Designing a minibinder against a polyketide cyclase from Thermosporothrix

Target sequence: MGYIRNAIVIAAPLDDVFRLTSNVRTWPTLFCEYESCTVLDEGPDTVTFRLTTHPDEQGKQCSREMVRHISQERRLTVAELLSSDEPLARLVVRWWYDPIEEHSTVMTWEQEFSLQECAPISDEKAVNYFSEQAKQQQAVMKERVERLWTSAVQERLF

Starting binder: NKENDKIIESYEKAIKKNPKDIKLLKEFAKFLFMIFSETDDSELQAEYVKIYDKYSIKLEKLQ

Here is the predicted structure of the unmutated complex.
């Protein structure tokens, strides 16, 4: 059983951060890890999708299928693993957003996972690995969202 | 939408002719940000965000 929590400050308003990052179709653009996101099914507050990573040095790609529940009112998403090429038995991912000021947002990711018995690594090593990956992914997303927002603010002011 | 596609095509043609024109790039980025912020269509939003990211990177390299 592993548990990971990462938070980052994004210099953009809560509604813009939530609207942009909650759309899984933007994730190949906002994350460095994903080559594609394919929507498999979609309802008013639910999306089922497949994420595929970029090929590694050996040409290997991994895919996950997830179902994601979106609460507009609570600014909260909860995703659950349906299937994976990785040795994951269970994954639950929660994202939520808190405003700091008019133009800054804290984006928090919470991940809870279990490995399959055949997994080649311990829970502790997996927690360390996924925590570092989440930190890197949050930093990339922060940079990309802030670039989008900063350019728009400068253009609107002038 | 058809109007936005025509505007995007026109900007991309102009930038191809003048790829280091910072003023033109800023105008295009502003337009792209506006339309991806206003659309309720998640497929169109993702398309516009992708185009905006491409030209934001170009603009950053020139500044």
């Amino acid at each position: 059983m592993g548990y990971i929590r990462n938070a980052i400050v994004i210099a953009a308003p809560l509604d813009d951060v939530f609207r942009l990052t909650s759309n899984v179709r933007t994730w190949p653009t906002l994350f460095c890890e994903y080559e594609s996101c394919t929507v498999l099914d979609e309802g008013p507050d639910t999306v089922t999708f497949r994420l595929t990573t970029h090929p590694d040095e050996q040409g290997k790609q991994c895919s996950r299928e997830m179902v994601r529940h979106i609460s507009q009112e609570r600014r909260l998403t909860v995703a659950e693993l349906l299937s994976s090429d990785e040795p994951l038995a269970r994954l639950v991912v929660r994202w939520w957003y808190d405003p700091i000021e008019e133009h800054s947002t804290v984006m928090t990711w919470e991940q809870e996972f279990s490995l399959q018995e055949c997994a080649p690594i311990s829970d502790e090593k997996a927690v360390n690995y996924f925590s570092e990956q989440a930190k890197q992914q949050q930093a990339v997303m922060k940079e990309r969202v802030e670039r989008l927002w900063t350019s728009a603010v400068q253009e609107r002011l002038f | 939408n058809k109007e936005n596609d025509k505007i995007i095509e026109s900007y991309e043609k102009a930038i191809k002719k003048n790829p280091k024109d910072i003023k033109l790039l800023k105008e295009f980025a502003k337009f792209l940000f506006m339309i991806f912020s206003e659309t309720d269509d998640s497929e169109l939003q993702a398309e516009y965000v992708k185009i905006y990211d491409k030209y934001s990177i170009k603009l950053e390299k020139l500044q």

All structures here are predictions, and each outcome comes from comparing modelled interfaces rather than from measurement.

1. The first mutant combines A46I and V49T in the binder's third helix, where Ala46 rests on target Arg25 and Thr26, and Val49 on target Thr29. The pair is computed to be strongly unfavorable, and no reliable complex emerges. Crowding at 46 or added polarity at 49 could be responsible. The starting design remains the current lead.

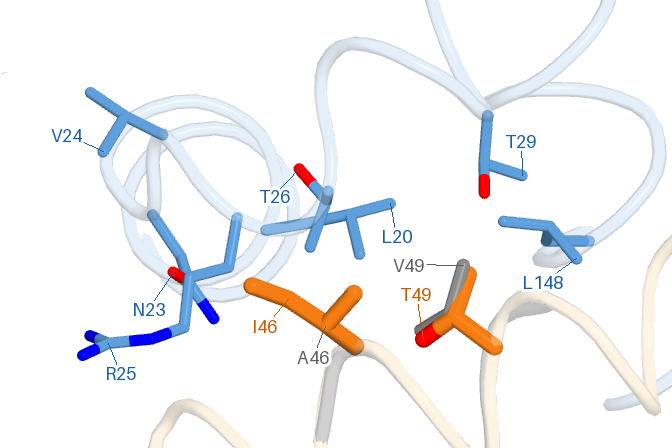
A46I and V49T overlaid on the lead's pose near target Arg25, Thr26 and Thr29, with old side chains gray, new ones orange and target residues blue. Dashes in these pictures mark polar contacts in a single prediction; the text follows the consensus of the predictions, so the two can differ.

2. A29N changes a second-helix alanine that has no consistent contact with the target. The mutant is predicted to bind worse and is dropped. Its placement becomes uncertain, which the contacts do not explain.

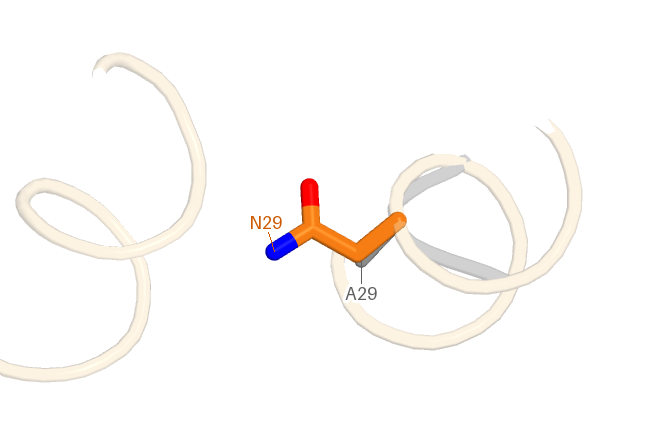
A29N overlaid on the lead's pose, with no target residue near enough to draw.

3. E38S and Y52R come together. Binder Glu38 only grazes target Arg19, while Tyr52 lies against target Leu148 and Ser151 and hydrogen-bonds to the Leu148 backbone. The modelled interface deteriorates sharply, leaving no dependable pose. A positive charge beside target Leu148 and Arg147 may be a poor substitute for a ring, though E38S could also contribute.

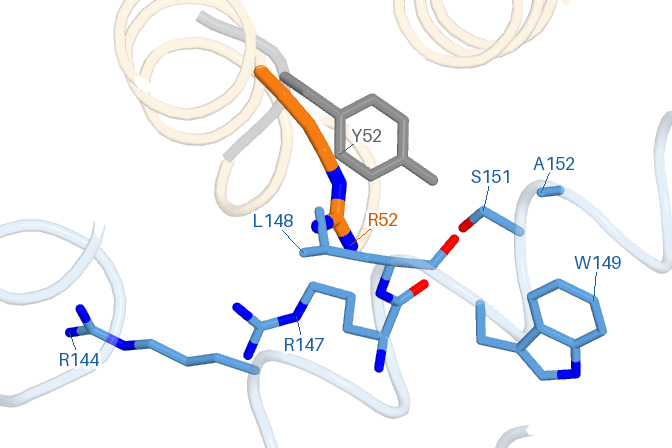
Y52R overlaid on the lead's pose near target Arg147, Leu148 and Ser151.

4. Q45R replaces a third-helix glutamine that hydrogen-bonds to target Asn23. This mutant is expected to be a much weaker binder, and it has no well-defined position on the target. Arginine probably forfeits that bond while bringing positive charge near target Arg19.

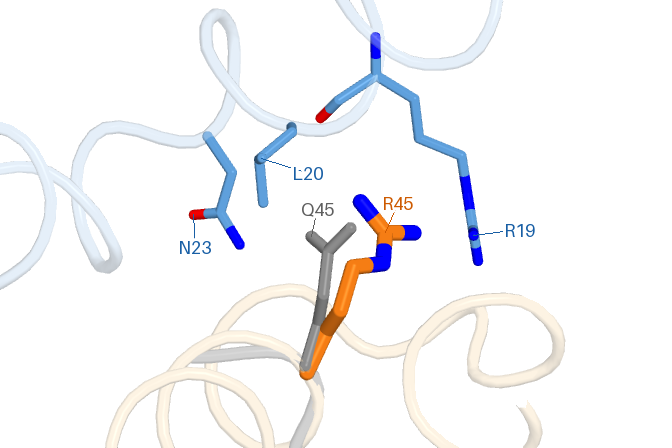
Q45R overlaid on the lead's pose near target Arg19, Leu20 and Asn23.

5. F36W and A46R enlarge two binder residues: Phe36, whose backbone hydrogen-bonds to target Arg19, and Ala46, which sits against target Arg25 and Thr26. The combination is computed to be unfavorable. No trustworthy pose is available, but extra bulk at either site, or repulsion from target Arg25, is plausible.

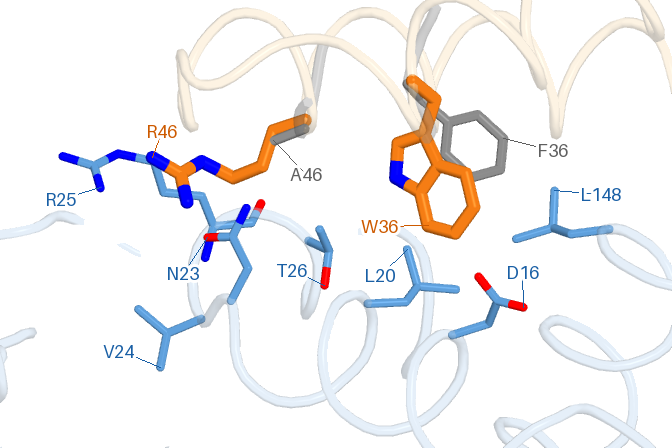
F36W and A46R overlaid on the lead's pose near target Leu20, Arg25 and Thr26.

6. S37N falls near the end of the second helix, where Ser37 hydrogen-bonds to target Arg19 through its backbone alone. The modelled interface improves greatly, and this mutant becomes the current lead. Asn37 keeps the backbone bond and adds one from its side chain, probably because its amide reaches farther than the serine hydroxyl. Elsewhere, binder Ala29 now meets target Ser151, Phe33 leaves target Arg156, and Glu60 trades its salt bridge with target Arg147 for packing.

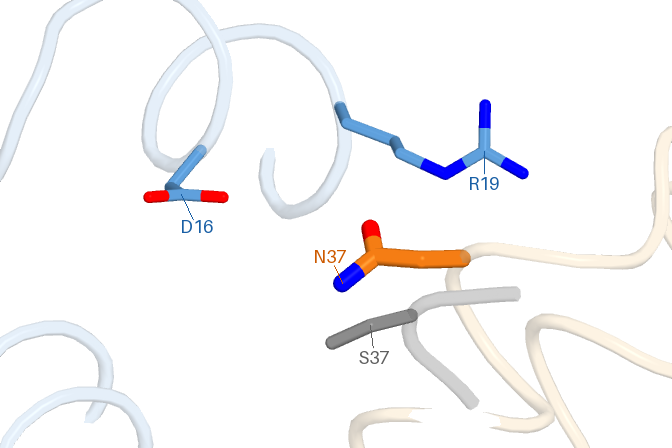
S37N with target Asp16 and Arg19.

7. The next mutant carries F33M and I57E. In the current lead, Phe33 nestles against target Trp149 and Ala152, and Ile57 against target Arg147. It is predicted to bind far worse, with no convincing complex. Losing either the rigid ring or the isoleucine's nonpolar surface may outweigh any attraction between glutamate and arginine.

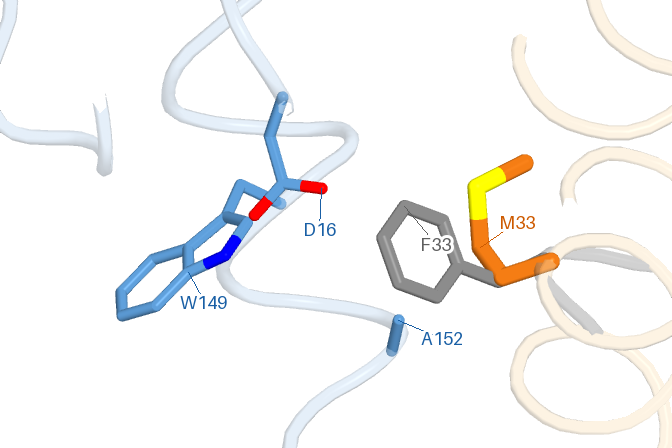
F33M overlaid on the lead's pose near target Asp16, Trp149 and Ala152.

8. A29N returns in a new setting, since Ala29 now touches target Ser151. The mutation is computed to be unfavorable and is not kept. Asn29 hardly reaches Ser151, and although binder Tyr52 gains a hydrogen bond to the target Ala152 backbone, binder Ser56, Ile57 and Glu60 all lose contacts with target Arg147. In this background, the larger side chain seems to shift how the helices sit.

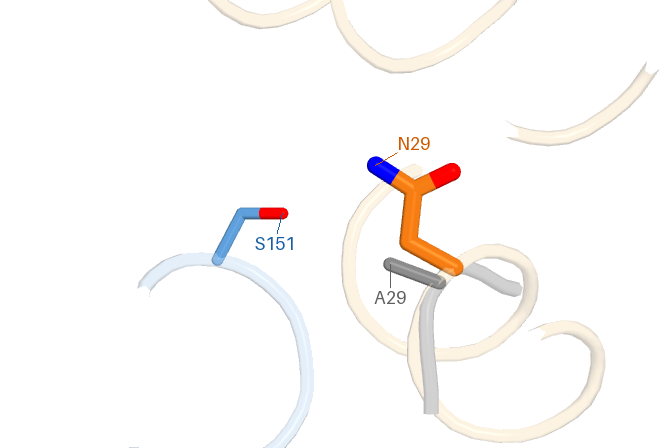
A29N with target Ser151.

9. Q45W and Y52I alter two hydrogen-bonding residues of the binder. Gln45 bonds to target Asn23, and Tyr52 both leans on target Leu148 and bonds to its backbone. The modelled interface deteriorates severely, and the binder's placement is unreliable. Tryptophan may be too bulky to stand in for glutamine, or the beta-branched isoleucine may fit poorly; the pair cannot tell us which.

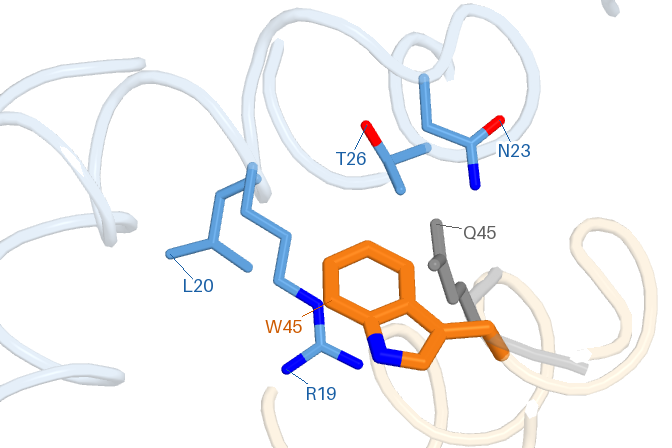
Q45W with target Arg19, Leu20, Asn23 and Thr26.

10. S42G and E43D shorten neighbors at the start of the third helix. Binder Ser42 hydrogen-bonds to target Arg25 and Glu42, and through its backbone to target Asn23; binder Glu43 packs and forms a salt bridge with Arg25. The mutant is expected to be a stronger binder and takes over as the current lead. Gly42 retains only the backbone bond, Asp43 retains both Arg25 interactions, and binder Ala46 loses touch with target Thr26. Smaller residues may let the helix settle better, but the contacts show no clear gain, and neither mutation can be credited alone.

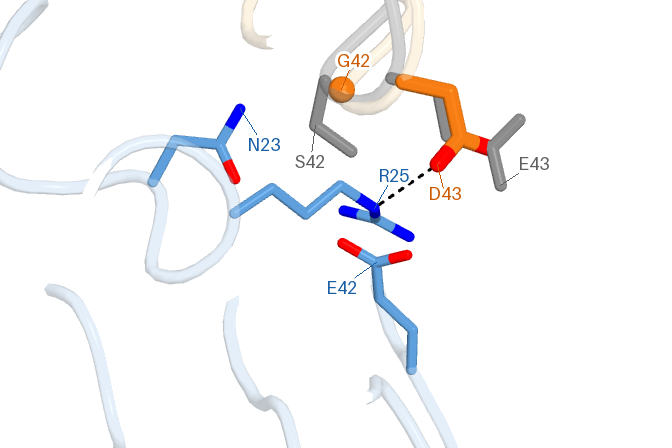
S42G and E43D with target Asn23, Arg25 and Glu42.

11. F33I is paired with Q45M. Phe33 covers target Trp149, Ala152 and Val153, and Gln45 still bonds to target Asn23. Together they are computed to be highly unfavorable. Ile33 touches only target Ser151 and Ala152, while Met45 lies against target Arg19, Leu20 and Asn23 without a hydrogen bond. Binder Asn37 also loses its backbone bond to Arg19. A few new contacts elsewhere apparently cannot repay these losses.

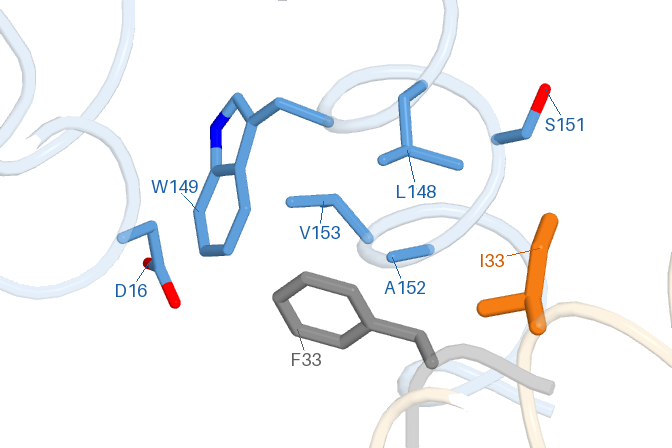
F33I with target Trp149, Ser151, Ala152 and Val153.

12. D43L replaces the aspartate that packs against target Arg25 and forms a salt bridge with it. Predicted binding is much worse. Leu43 keeps the packing but cannot pair with the charge, so the negative charge appears to be what matters here.

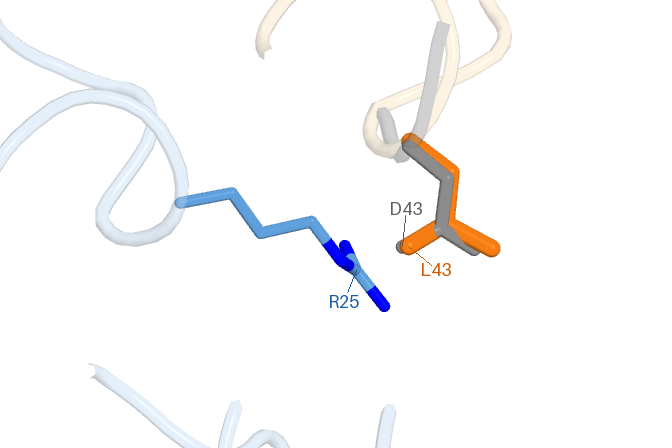
D43L with target Arg25.

13. N37A trims the asparagine that holds target Arg19 through both backbone and side chain. The result is expected to be a weaker binder. Ala37 makes only the backbone bond, as serine did, supporting the inference that the amide's extra bond is valuable.

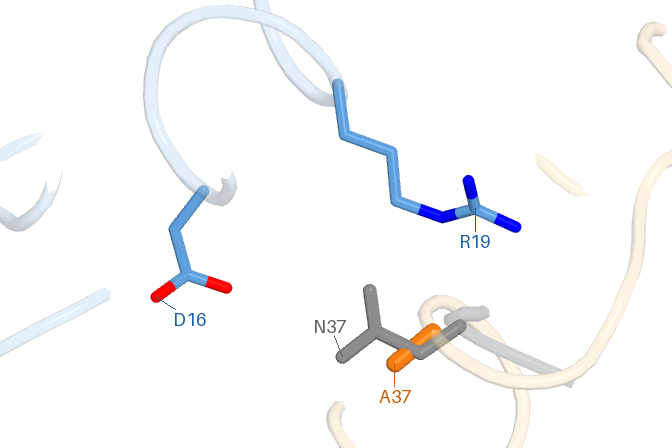
N37A with target Asp16 and Arg19.

14. E38M and A46Y change binder Glu38, which just brushes target Arg19, and Ala46, which abuts target Arg25. The modelled interface deteriorates markedly, and no credible pose remains. This third enlargement of Ala46 again suggests limited room, although each has come with another mutation.

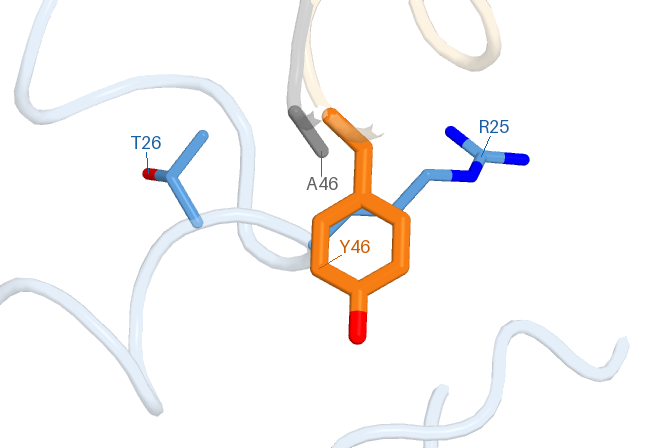
A46Y overlaid on the lead's pose near target Arg25 and Thr26.

15. A29N now accompanies Y52L. Ala29 contacts target Ser151, while Tyr52 rests on target Leu148 and Ala152 and bonds to the Leu148 backbone. This mutant is predicted to bind better and becomes the current lead. Asn29 stays against Ser151, Leu52 keeps the Leu148 packing without the hydrogen bond, and binder Phe33 gains target Leu20. Since A29N alone was unfavorable in earlier backgrounds, the smaller leucine may make room for it, but Y52L is never tested alone.

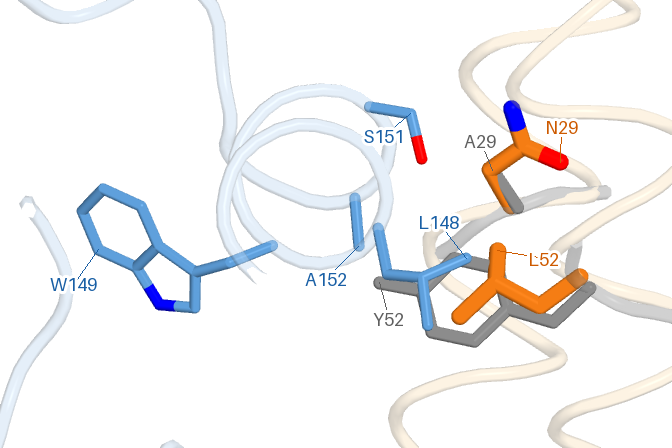
A29N and Y52L with target Leu148, Trp149, Ser151 and Ala152.

16. Q45R is combined with K50Q. Gln45 hydrogen-bonds to target Asn23, and Lys50 makes only glancing contact with target Thr29. The pair is computed to be unfavorable and is discarded. Gln50 remains marginal, whereas Arg45 loses the Asn23 bond and presses against the like-charged target Arg19. Binder Phe36 and Thr39 lose their backbone bonds to Arg19, suggesting that repulsion disturbs this anchor.

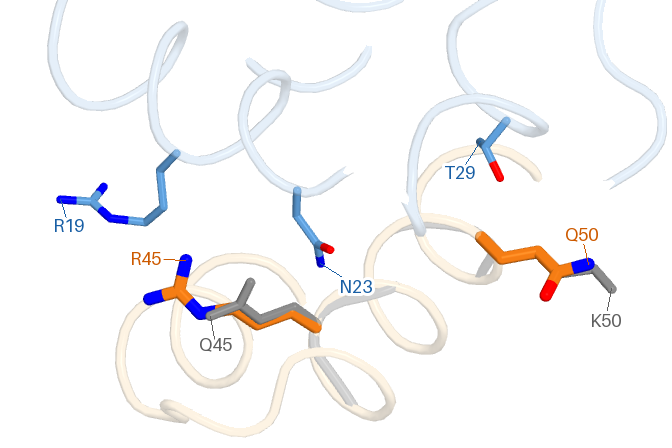
Q45R and K50Q with target Arg19, Asn23 and Thr29.

The best design overall is mutant 15, which carries A29N, S37N, S42G, E43D and Y52L. It has a confidently modelled interface and is predicted to bind far better than the starting design.

Final binder: NKENDKIIESYEKAIKKNPKDIKLLKEFNKFLFMIFNETDDGDLQAEYVKILDKYSIKLEKLQ

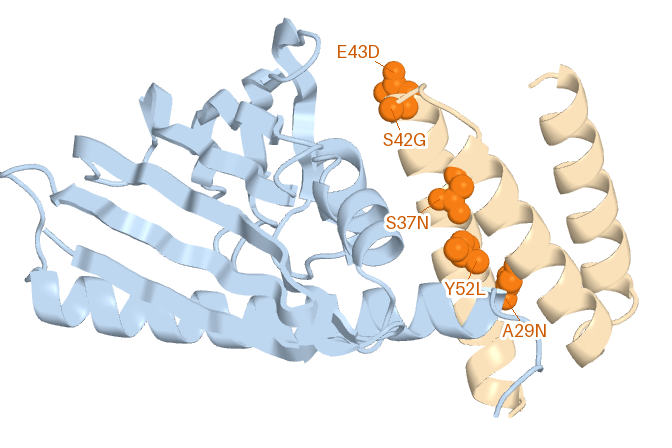
The final complex, with the target pale blue, the binder pale orange and the side chains that differ from the start as orange spheres.

The predictions favor a binder that holds target Arg19 with backbone hydrogen bonds from positions 36, 37 and 39, reinforced by an asparagine side chain at 37. They favor glutamine at 45 and the backbone of a small residue at 42 for target Asn23, and an acidic residue at 43 for target Arg25. Binder Asp53 supplies another salt bridge, to target Arg147, though it is never varied.

For packing, the models prefer phenylalanine at 33 against target Leu20, Trp149 and Ala152, and leucine at 52 against target Leu148, paired with asparagine at 29. They disfavor removing the charge at 43, replacing Gln45, particularly with a positive residue beside target Arg19, and introducing Asn29 while Tyr52 remains. Enlarging Ala46 and replacing Phe33 also look unwise, although that evidence comes only from double mutants.